# Substitutions in a nanobody against a DUF541 domain-containing protein

The target is a DUF541 domain-containing protein from Xanthomonadaceae.

Target sequence: MTRALGRGCAALLLALCAPWATAQVNALPSLPHLLVKGDATRDVVPDRFTVSITLSALDMQPEVARERVQANLGALLTALKSGGAIAESIDASTFSVQPEHRYESQKRVYQGIRATRQLQVTFPDAEATRAFLAGLPAGEDVQLAGIEPTFSGEAALRGELKAEAMRQTRETAALLARSYGARLGSLYSVSDVAPSFTYGVQAGHWPSSRGRGVPPPPEGPAVIFDAPDAMDSIQVTGSRITPESLAVGTVTIAEHLYAIFLLAD

Starting nanobody, numbered sequentially rather than by an antibody scheme: QVQLQESGGGLVQPGGSLRLSCAASGSTSSINIMGWYRQVPGKERELVATILRSGYENFADSARGRFTISRGNAKNTVYLQMNNLKPEDTAVYYCWSFSFSRTITNTWGQGTQVTVSS

Folding the sequences together gives this model.
Amino acid sequence: MTRALGRGCAALLLALCAPWATAQVNALPSLPHLLVKGDATRDVVPDRFTVSITLSALDMQPEVARERVQANLGALLTALKSGGAIAESIDASTFSVQPEHRYESQKRVYQGIRATRQLQVTFPDAEATRAFLAGLPAGEDVQLAGIEPTFSGEAALRGELKAEAMRQTRETAALLARSYGARLGSLYSVSDVAPSFTYGVQAGHWPSSRGRGVPPPPEGPAVIFDAPDAMDSIQVTGSRITPESLAVGTVTIAEHLYAIFLLAD
Amino acid sequence: QVQLQESGGGLVQPGGSLRLSCAASGSTSSINIMGWYRQVPGKERELVATILRSGYENFADSARGRFTISRGNAKNTVYLQMNNLKPEDTAVYYCWSFSFSRTITNTWGQGTQVTVSS
């Protein structure tokens, strides 16, 4: 009876140690509970304007198409820096070369090779953005793809709004518990994703998207709700801005939280 | 096409002033941005100041507060007024323009030497 199994058993026992158990709170508690939402929003005046520009050229020779795009890029980079763009914000890394066809009379007609480069750049204010775009050519080789107004303090503001949303959930839960003659118990779960329940979700400002048919929780161990309904992220409210419509306005920054609190007697 | 001619460079003492001028000729109605770059030998050209068709002005940090940029009455001439000049401002100054009609083009002048020394 050799004891090679003694060392193997010790190693096997260590390998069989369960991974860290993760607490998963994805189903309604069986105990009395409250579901509450916190919403915190702030309207801010955008102080950054990210412009997306598409450079393209079509030619039968790939090298010619590529070189036209590169020449236009070089000229545009100099103009952006000279026009008051934030130089370190310039991103021109997306580049593609693809054959192009057009359907004519139900036939594919080869058009050549299209070289395309996507350019993003950020301007520090609306005046700089408008002044530059007013001179930007409108044509097939250079196209304005979009303007995204943003706020440079967004990360810090989202932290503040999340803290406010958390405070709101606790205050609302405490108020509801008192109003119905109960005491507020412990936090059961908190999420920035709207919960989905078999008996339905209360209306209004929650995402309507229990999404793409999230299945009901299985019986037994706790179930994690599928994190994304497509619209549960915080969104900057705003429409696409064109050079002609670029005006002083606001963007809305919002944080949403959902909390389940147990009730105590 | 656009052609650019600089003038006004020269030798000046520290603390002095110079006024550079750049005259554009040719297809000047297509010019969207005009301005000035400078180059020290062995280094890349660097932005000094520009003015857009709208009148929007942009300055490098080294020029802000000491230099001003303006257009002439006909809008085809740009001026760089350089005040409180320092030895670090010694460079070849190039007029630059950005034009669009059917294509994007940059145009450079021949350059004018500015020397700041005692």
């Amino acid at each position: 009876m050799t004891r090679a199994l003694g060392r193997g058993c010790a190693a096997l026992l260590l390998a069989l140690c369960a991974p860290w158990a993760t607490a998963q709170v994805n189903a309604l508690p069986s105990l009395p509970h409250l579901l509450v939402k916190g919403d915190a929003t702030r309207d801010v005046v955008p102080d950054r304007f990210t412009v997306s520009i598409t450079l393209s050229a079509l030619d039968m020779q790939p090298e010619v198409a590529r070189e036209r795009v590169q020449a236009n890029l070089g000229a545009l980079l100099t103009a952006l820096k000279s026009g008051g763009a934030i130089a370190e914000s310039i991103d021109a890394s997306t580049f593609s070369v693809q054959p192009e066809h057009r359907y004519e009379s139900q036939k594919r007609v080869y058009q050549g090779i299209r070289a395309t480069r996507q350019l993003q750049v950020t301007f520090p204010d609306a005046e700089a953005t408008r002044a530059f775009l007013a001179g930007l050519p409108a044509g097939e080789d250079v196209q304005l793809a979009g303007i995204e107004p943003t706020f440079s303090g967004e990360a810090a503001l989202r932290g503040e709004l999340k803290a406010e949303a958390m405070r709101q959930t606790r205050e609302t839960a405490a108020l509801l518990a008192r109003s119905y003659g109960a005491r507020l118990g412990s936090l059961y779960s908190v999420s920035d994703v709207a919960p989905s329940f078999t008996y339905g979700v209360q209306a209004g400002h929650w995402p309507s998207s229990r999404g793409r048919g999230v299945p009901p929780p299985p019986e037994g161990p706790a179930v994690i709700f599928d994190a994304p309904d497509a619209m549960d992220s915080i969104q900057v409210t705003g429409s696409r801005i064109t050079p002609e419509s670029l005006a002083v306005g606001t963007v809305t920054i919002a944080e949403h939280l959902y909390a389940i609190f147990l009730l105590a007697d | 096409q656009v052609q650019l001619q600089e003038s006004g460079g020269g030798l000046v003492q520290p603390g002095g002033s110079l006024r550079l001028s750049c005259a554009a000729s040719g297809s000047t109605s297509s010019i969207n941005i005009m301005g000035w770059y400078r180059q020290v030998p062995g280094k890349e050209r660097e932005l000094v100041a520009t003015i857009l068709r709208s009148g929007y002005e942009n300055f490098a940090d080294s020029a802000r507060g000491r230099f001003t940029i303006s257009r002439g009455n006909a809008k085809n001439t740009v001026y760089l007024q350089m005040n409180n000049l320092k030895p670090e401002d010694t460079a070849v100054y190039y007029c630059w323009s950005f034009s669009f009609s059917r294509t994007i083009t940059n145009t450079w002048g021949q350059g004018t030497q500015v020397t700041v020394s005692s």

All structures and the effects of all substitutions are computed, not measured.

## N32L

In this model, N32L appears to leave the nanobody worse at binding the target. Binder N32 lies in CDR1 against target G135, and leucine keeps that contact. Elsewhere, binder F100 reaches target V142 while binder L52 loses target G83. The contacts offer no clear cause, although leucine gives up the ability to form side-chain hydrogen bonds. The starting design remains the parent sequence.

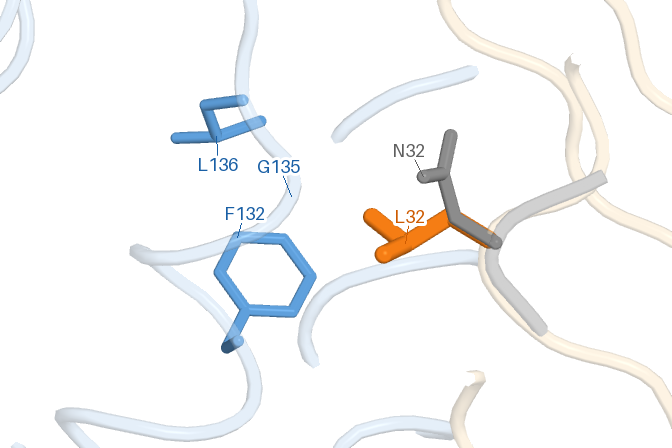
N32L near target F132, G135 and L136, with the old side chain in gray, the new one in orange and target residues in blue. Throughout, dashed lines are the polar contacts of just the one model drawn; only those that persist from model to model count as bonds in the text.

## S101G

With S101G, the binder is predicted to bind the target more readily. The CDR3 serine has no steady target contact, and glycine only grazes target P137, but neighboring binder F100 gains packing against target F132. Glycine allows a wider range of backbone angles, which may let the loop seat that ring better. This mutant becomes the parent sequence.

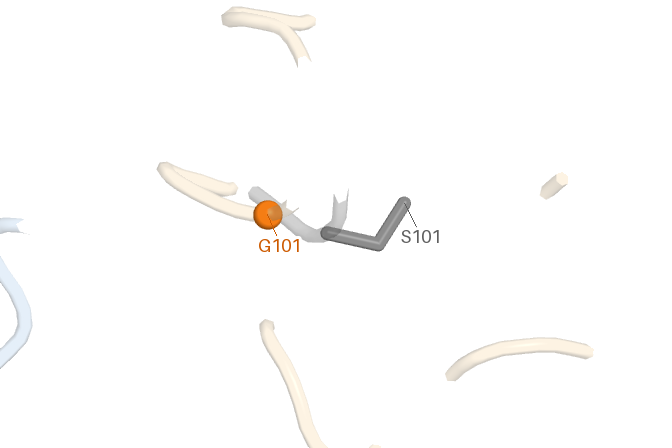
S101G, with no target residue near enough to be drawn.

## T50Q

Checked in silico, T50Q looks like a large downgrade. Binder T50, in CDR2, rests against target S82 and hydrogen-bonds to its backbone. The mutant cannot be placed reliably on the target, so its contacts are unknown. Glutamine can also form hydrogen bonds, but it may be too long for such a close approach. T50 stays.

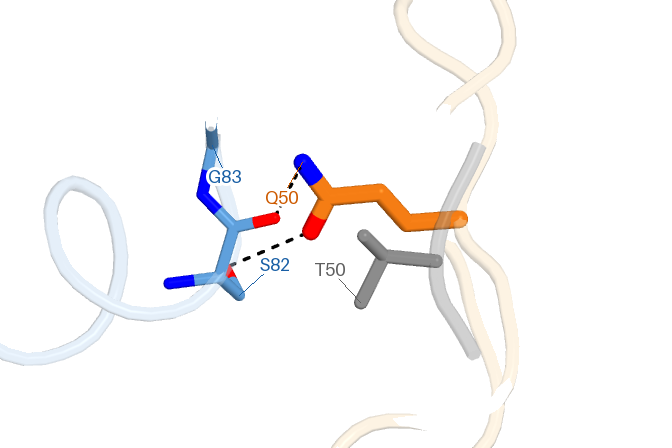
T50Q beside target S82 and G83.

## N32Y

The N32Y mutant is predicted to bind more weakly than the parent sequence. In the current parent, binder N32 hydrogen-bonds to the backbone of target F132. Tyrosine bonds to the backbone of target A131, F132 and G135 and packs against the latter two, while binder F100 loses its contact with F132. The bulky ring may compete with F100 for this patch, at a cost the added hydrogen bonds do not repay. N32 is retained.

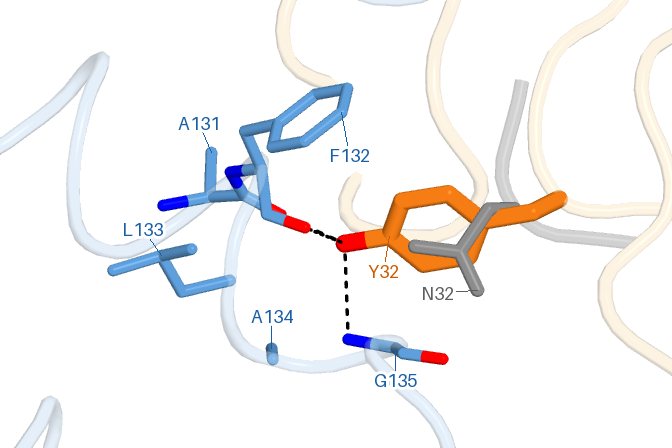
N32Y alongside the target segment from A131 to G135.

## L52T and N58Q

In this model, L52T and N58Q together appear to weaken binding. Both lie in CDR2. Binder L52 covers target A131 and F132, whereas the shorter threonine reaches only A131. Binder N58 hydrogen-bonds to the backbone of target K81 and S82, whereas glutamine merely brushes S82 and G84. Binder I33, T50 and S54 also lose packing, although I104 gains target L76. Either reduced hydrophobic cover or the lost hydrogen bonds could be responsible, and neither substitution is kept.

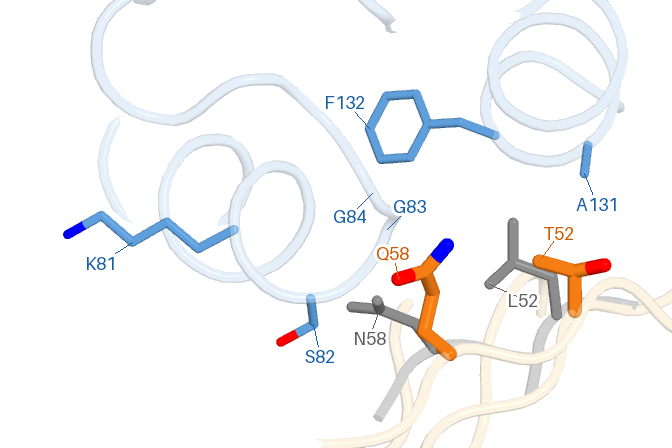
L52T and N58Q with target K81 to G84, A131 and F132.

## S54A

With S54A, the binder is expected to bind about as before. Serine and alanine at this CDR2 position both lie against target A131, suggesting that the hydroxyl contributes little. Binder N58 loses its hydrogen bond to the backbone of target K81 without evident cost. The parent sequence is unchanged.

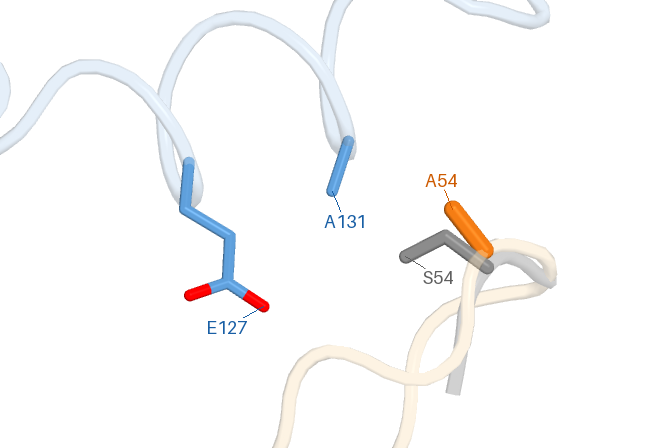
S54A near target E127 and A131.

## T50M

In silico, T50M looks like a severe downgrade. No dependable binding arrangement emerges for the mutant. Methionine lacks the hydroxyl that lets binder T50 bond to the backbone of target S82, and it needs more room. Because polar glutamine fares similarly, excess length is a plausible shared cause. The substitution is discarded.

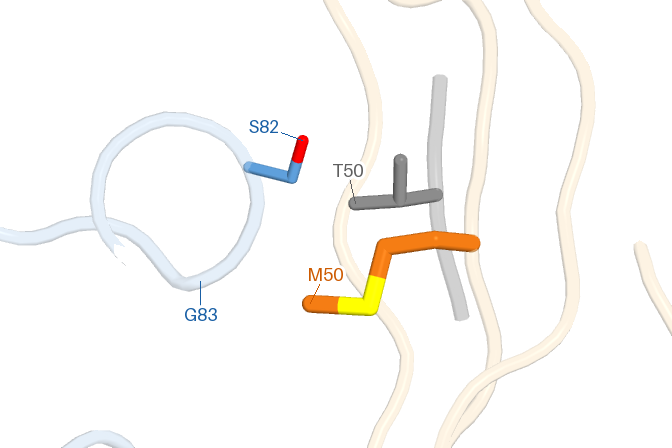
T50M beside target S82 and G83.

## I104L

The I104L mutant is predicted to bind more strongly than the parent sequence. In CDR3, binder I104 contacts target N72, A75 and V142. Leucine exchanges A75 for target L76 and adds a hydrogen bond from its own backbone to N72. Binder N106 gains target T78, while binder T50 loses packing on target S82 and binder N58 loses its bond to target K81. Moving the side-chain branch outward may improve the fit to this largely hydrophobic patch. I104L is carried forward with S101G.

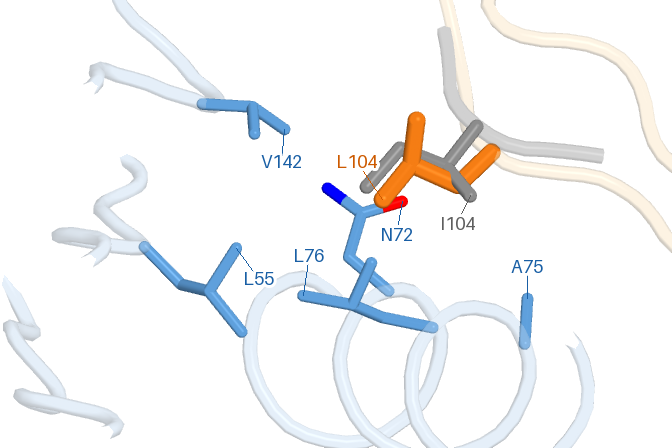
I104L among target L55, N72, A75, L76 and V142.

## L52Y and T103P

In this model, L52Y with T103P appears to leave the nanobody better at binding the target. Tyrosine keeps leucine's contacts with target A131 and F132, and it also packs against target G83 and hydrogen-bonds to its backbone. Binder position 103, in CDR3, only skims target N72 as either threonine or proline.

Binder T50, Y56 and N58 gain packing on target S82, D125 and G83, respectively, while binder I33 loses target F132. These contacts suggest a closer CDR2 fit, but proline could also help by stiffening CDR3, so the gain belongs to the pair. Both substitutions enter the parent sequence.

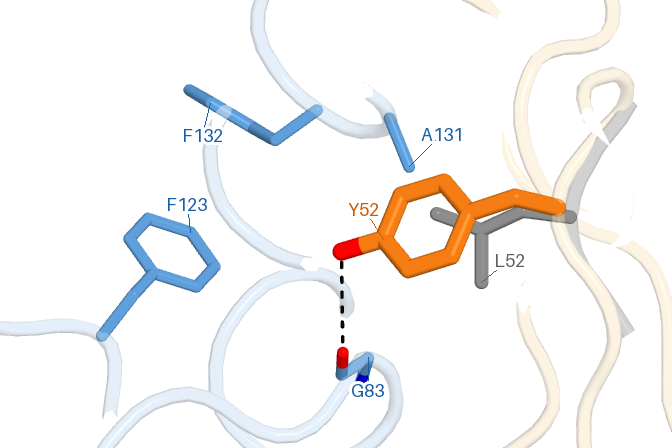
L52Y with target G83, F123, A131 and F132.

## F98L

With F98L, the binder is predicted to bind less readily. Binder F98, in CDR3, spans A75, L76 and A79 on a target helix, and leucine no longer reaches L76. Binder I33 also loses target A79, and binder N106 loses its hydrogen bond to target A75. New contacts from binder N32 and Y37 apparently do not compensate. The broad ring probably covers this nonpolar face more fully, and F98 is retained.

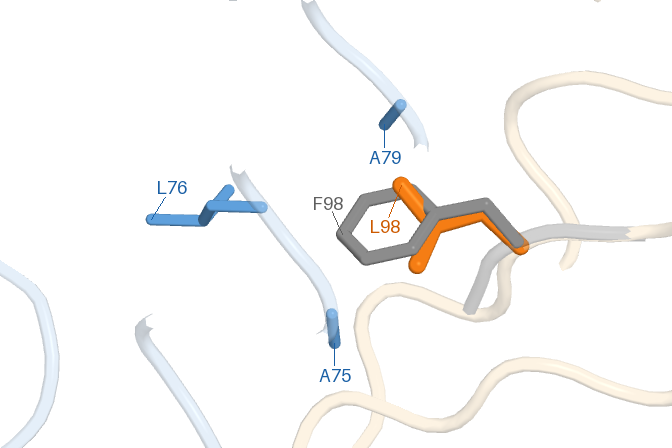
F98L against target A75, L76 and A79.

## S54N

Checked in silico, S54N looks like a wash. Asparagine sits against target A131 as serine does, and no other contact changes. Together with S54A, this suggests that the position tolerates small side chains, polar or not. The parent sequence keeps S54.

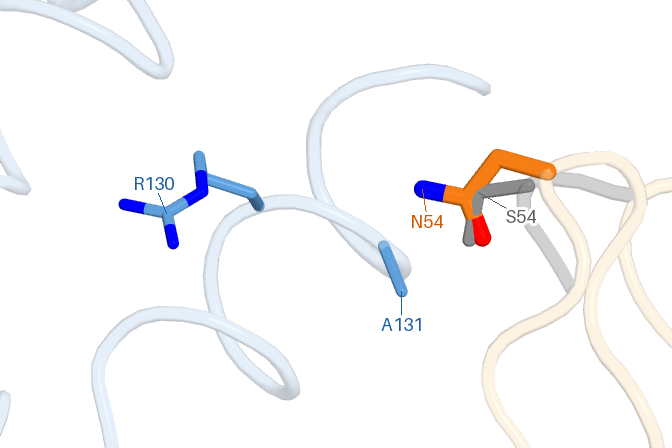
S54N near target R130 and A131.

## Y52R

The Y52R mutant is computed to bind more weakly than the parent sequence. Arginine preserves the hydrogen bond to the backbone of target G83 and the contacts with target A131 and F132, but no longer packs against G83. Binder Y37 loses its hydrogen bond to target S82, and binder T50 and Y56 lose packing on target S82 and D125, respectively. A flexible, charged chain may fill this uncharged site less well than a ring. Y52 stays.

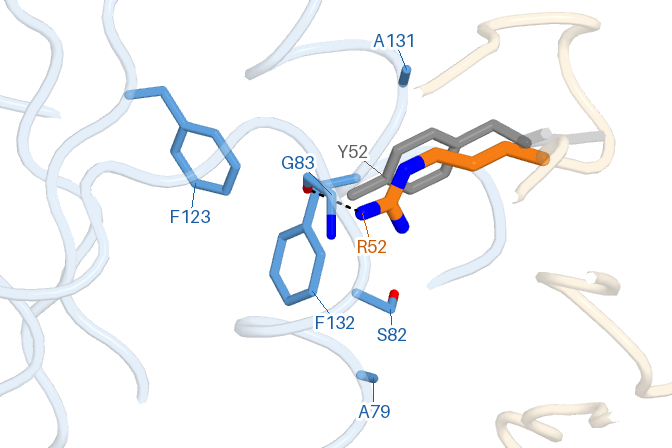
Y52R among target A79, S82, G83, F123, A131 and F132.

## T50E and F98Y

In this model, T50E with F98Y appears to leave the nanobody far worse at binding. In the parent, binder T50 engages target S82 and binder F98 covers target A75, L76 and A79; the mutant's placement is too uncertain to assign contacts. Glutamate fits the pattern of poorly tolerated longer residues at position 50, but tyrosine also brings a hydroxyl to a nonpolar surface. Their effects cannot be separated, and both are dropped.

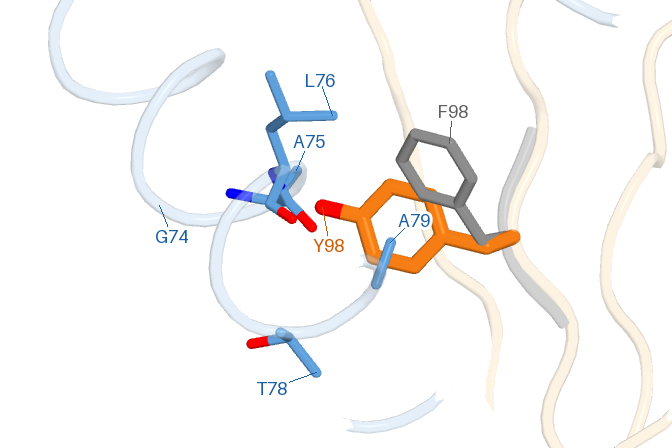
F98Y laid onto the parent's pose, with target G74, A75, L76, T78 and A79.

## Y52H

With Y52H, the binder is expected to bind much as before. Histidine retains tyrosine's hydrogen bond to the backbone of target G83 and its packing on G83 and A131. It loses target F132, which binder N32 and I33 now contact, while binder I33 and Y56 give up packing on target A79 and D125, respectively. A smaller ring that can hydrogen-bond therefore seems sufficient. The parent sequence keeps Y52.

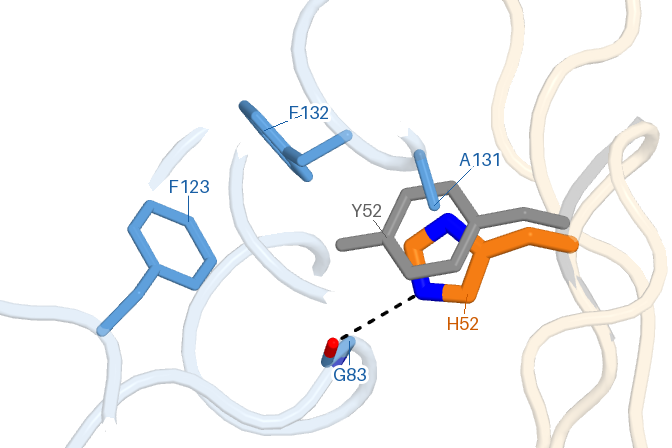
Y52H with target G83, F123, A131 and F132.

## R102N

In silico, R102N looks like neither an upgrade nor a downgrade. Binder R102, in CDR3, forms a salt bridge with target D141, which asparagine hardly reaches. Binder N32 gains a hydrogen bond to the backbone of target F132. That bond may offset the loss, or the salt bridge may be worth little, as is common when water competes for the charges. R102 is retained.

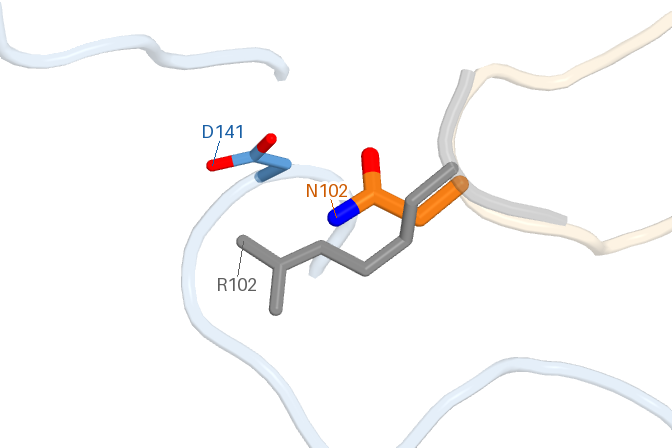
R102N near target D141.

## N58T

The N58T mutant is predicted to bind about as strongly as the parent sequence. Threonine reproduces asparagine's hydrogen bond to the backbone of target S82 and its packing on target G83. Binder N32 gains a bond to target F132, and binder I33 loses target A79. Either short polar residue appears to suit this CDR2 site, and the substitution is not adopted.

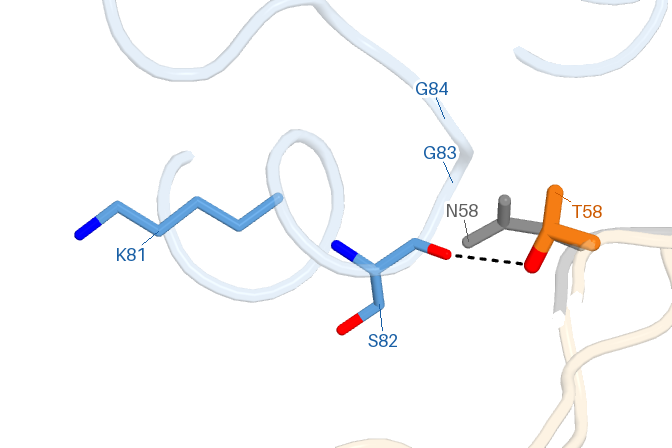
N58T alongside target K81, S82, G83 and G84.

## N106G

In this model, N106G appears to leave binding no better or worse. Binder N106, in CDR3, hydrogen-bonds to the backbone of target A75 and lies against A75 and T78. Glycine keeps only a faint contact with A75. No new contact explains why this loss is tolerated, so the asparagine may contribute little overall. The parent sequence is unchanged.

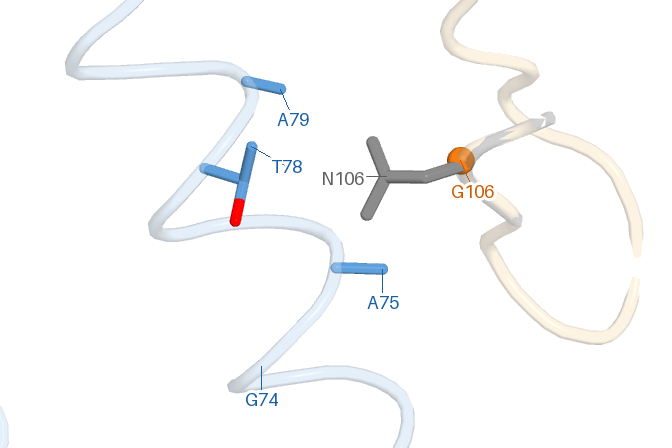
N106G near target G74, A75, T78 and A79.

## Final design

The best design carries L52Y, S101G, T103P and I104L. It is predicted to bind far better than the starting nanobody, and its interface is modelled with confidence.

Final sequence: QVQLQESGGGLVQPGGSLRLSCAASGSTSSINIMGWYRQVPGKERELVATIYRSGYENFADSARGRFTISRGNAKNTVYLQMNNLKPEDTAVYYCWSFSFGRPLTNTWGQGTQVTVSS

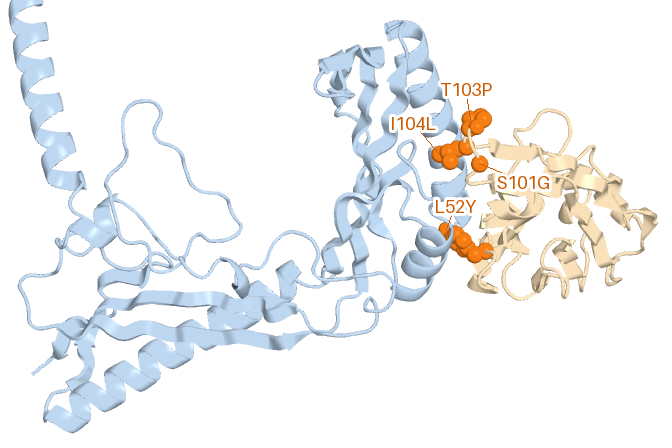
The final complex, with the target in pale blue, the binder in pale orange and side chains that differ from the start as orange spheres.

## What the target wants from a binder

The predictions favor broad hydrophobic cover of the target helix from N72 to S82. Binder F98 does better than leucine, and L104 better than isoleucine. Binder W96 also lies on this helix, and F100 covers target F132 and G135 to P137, though neither is varied here. Glycine is favored over serine at binder position 101, possibly because it helps seat F100.

Around target S82 and G83, the predictions favor closely fitted hydrogen bonds to the backbone: threonine at binder position 50, a short polar residue such as asparagine or threonine at 58, and a tyrosine or histidine ring at 52. Binder P103 is compatible with this interface, but its own contribution is unresolved. Binder positions 54, 102 and 106 tolerate the substitutions tried.

The clearest thing to avoid is a long side chain at binder position 50, since every mutant carrying one is predicted to bind far worse. The predictions also disfavor leucine or tyrosine at 32, arginine at 52, leucine at 98, and the combination of L52T with N58Q.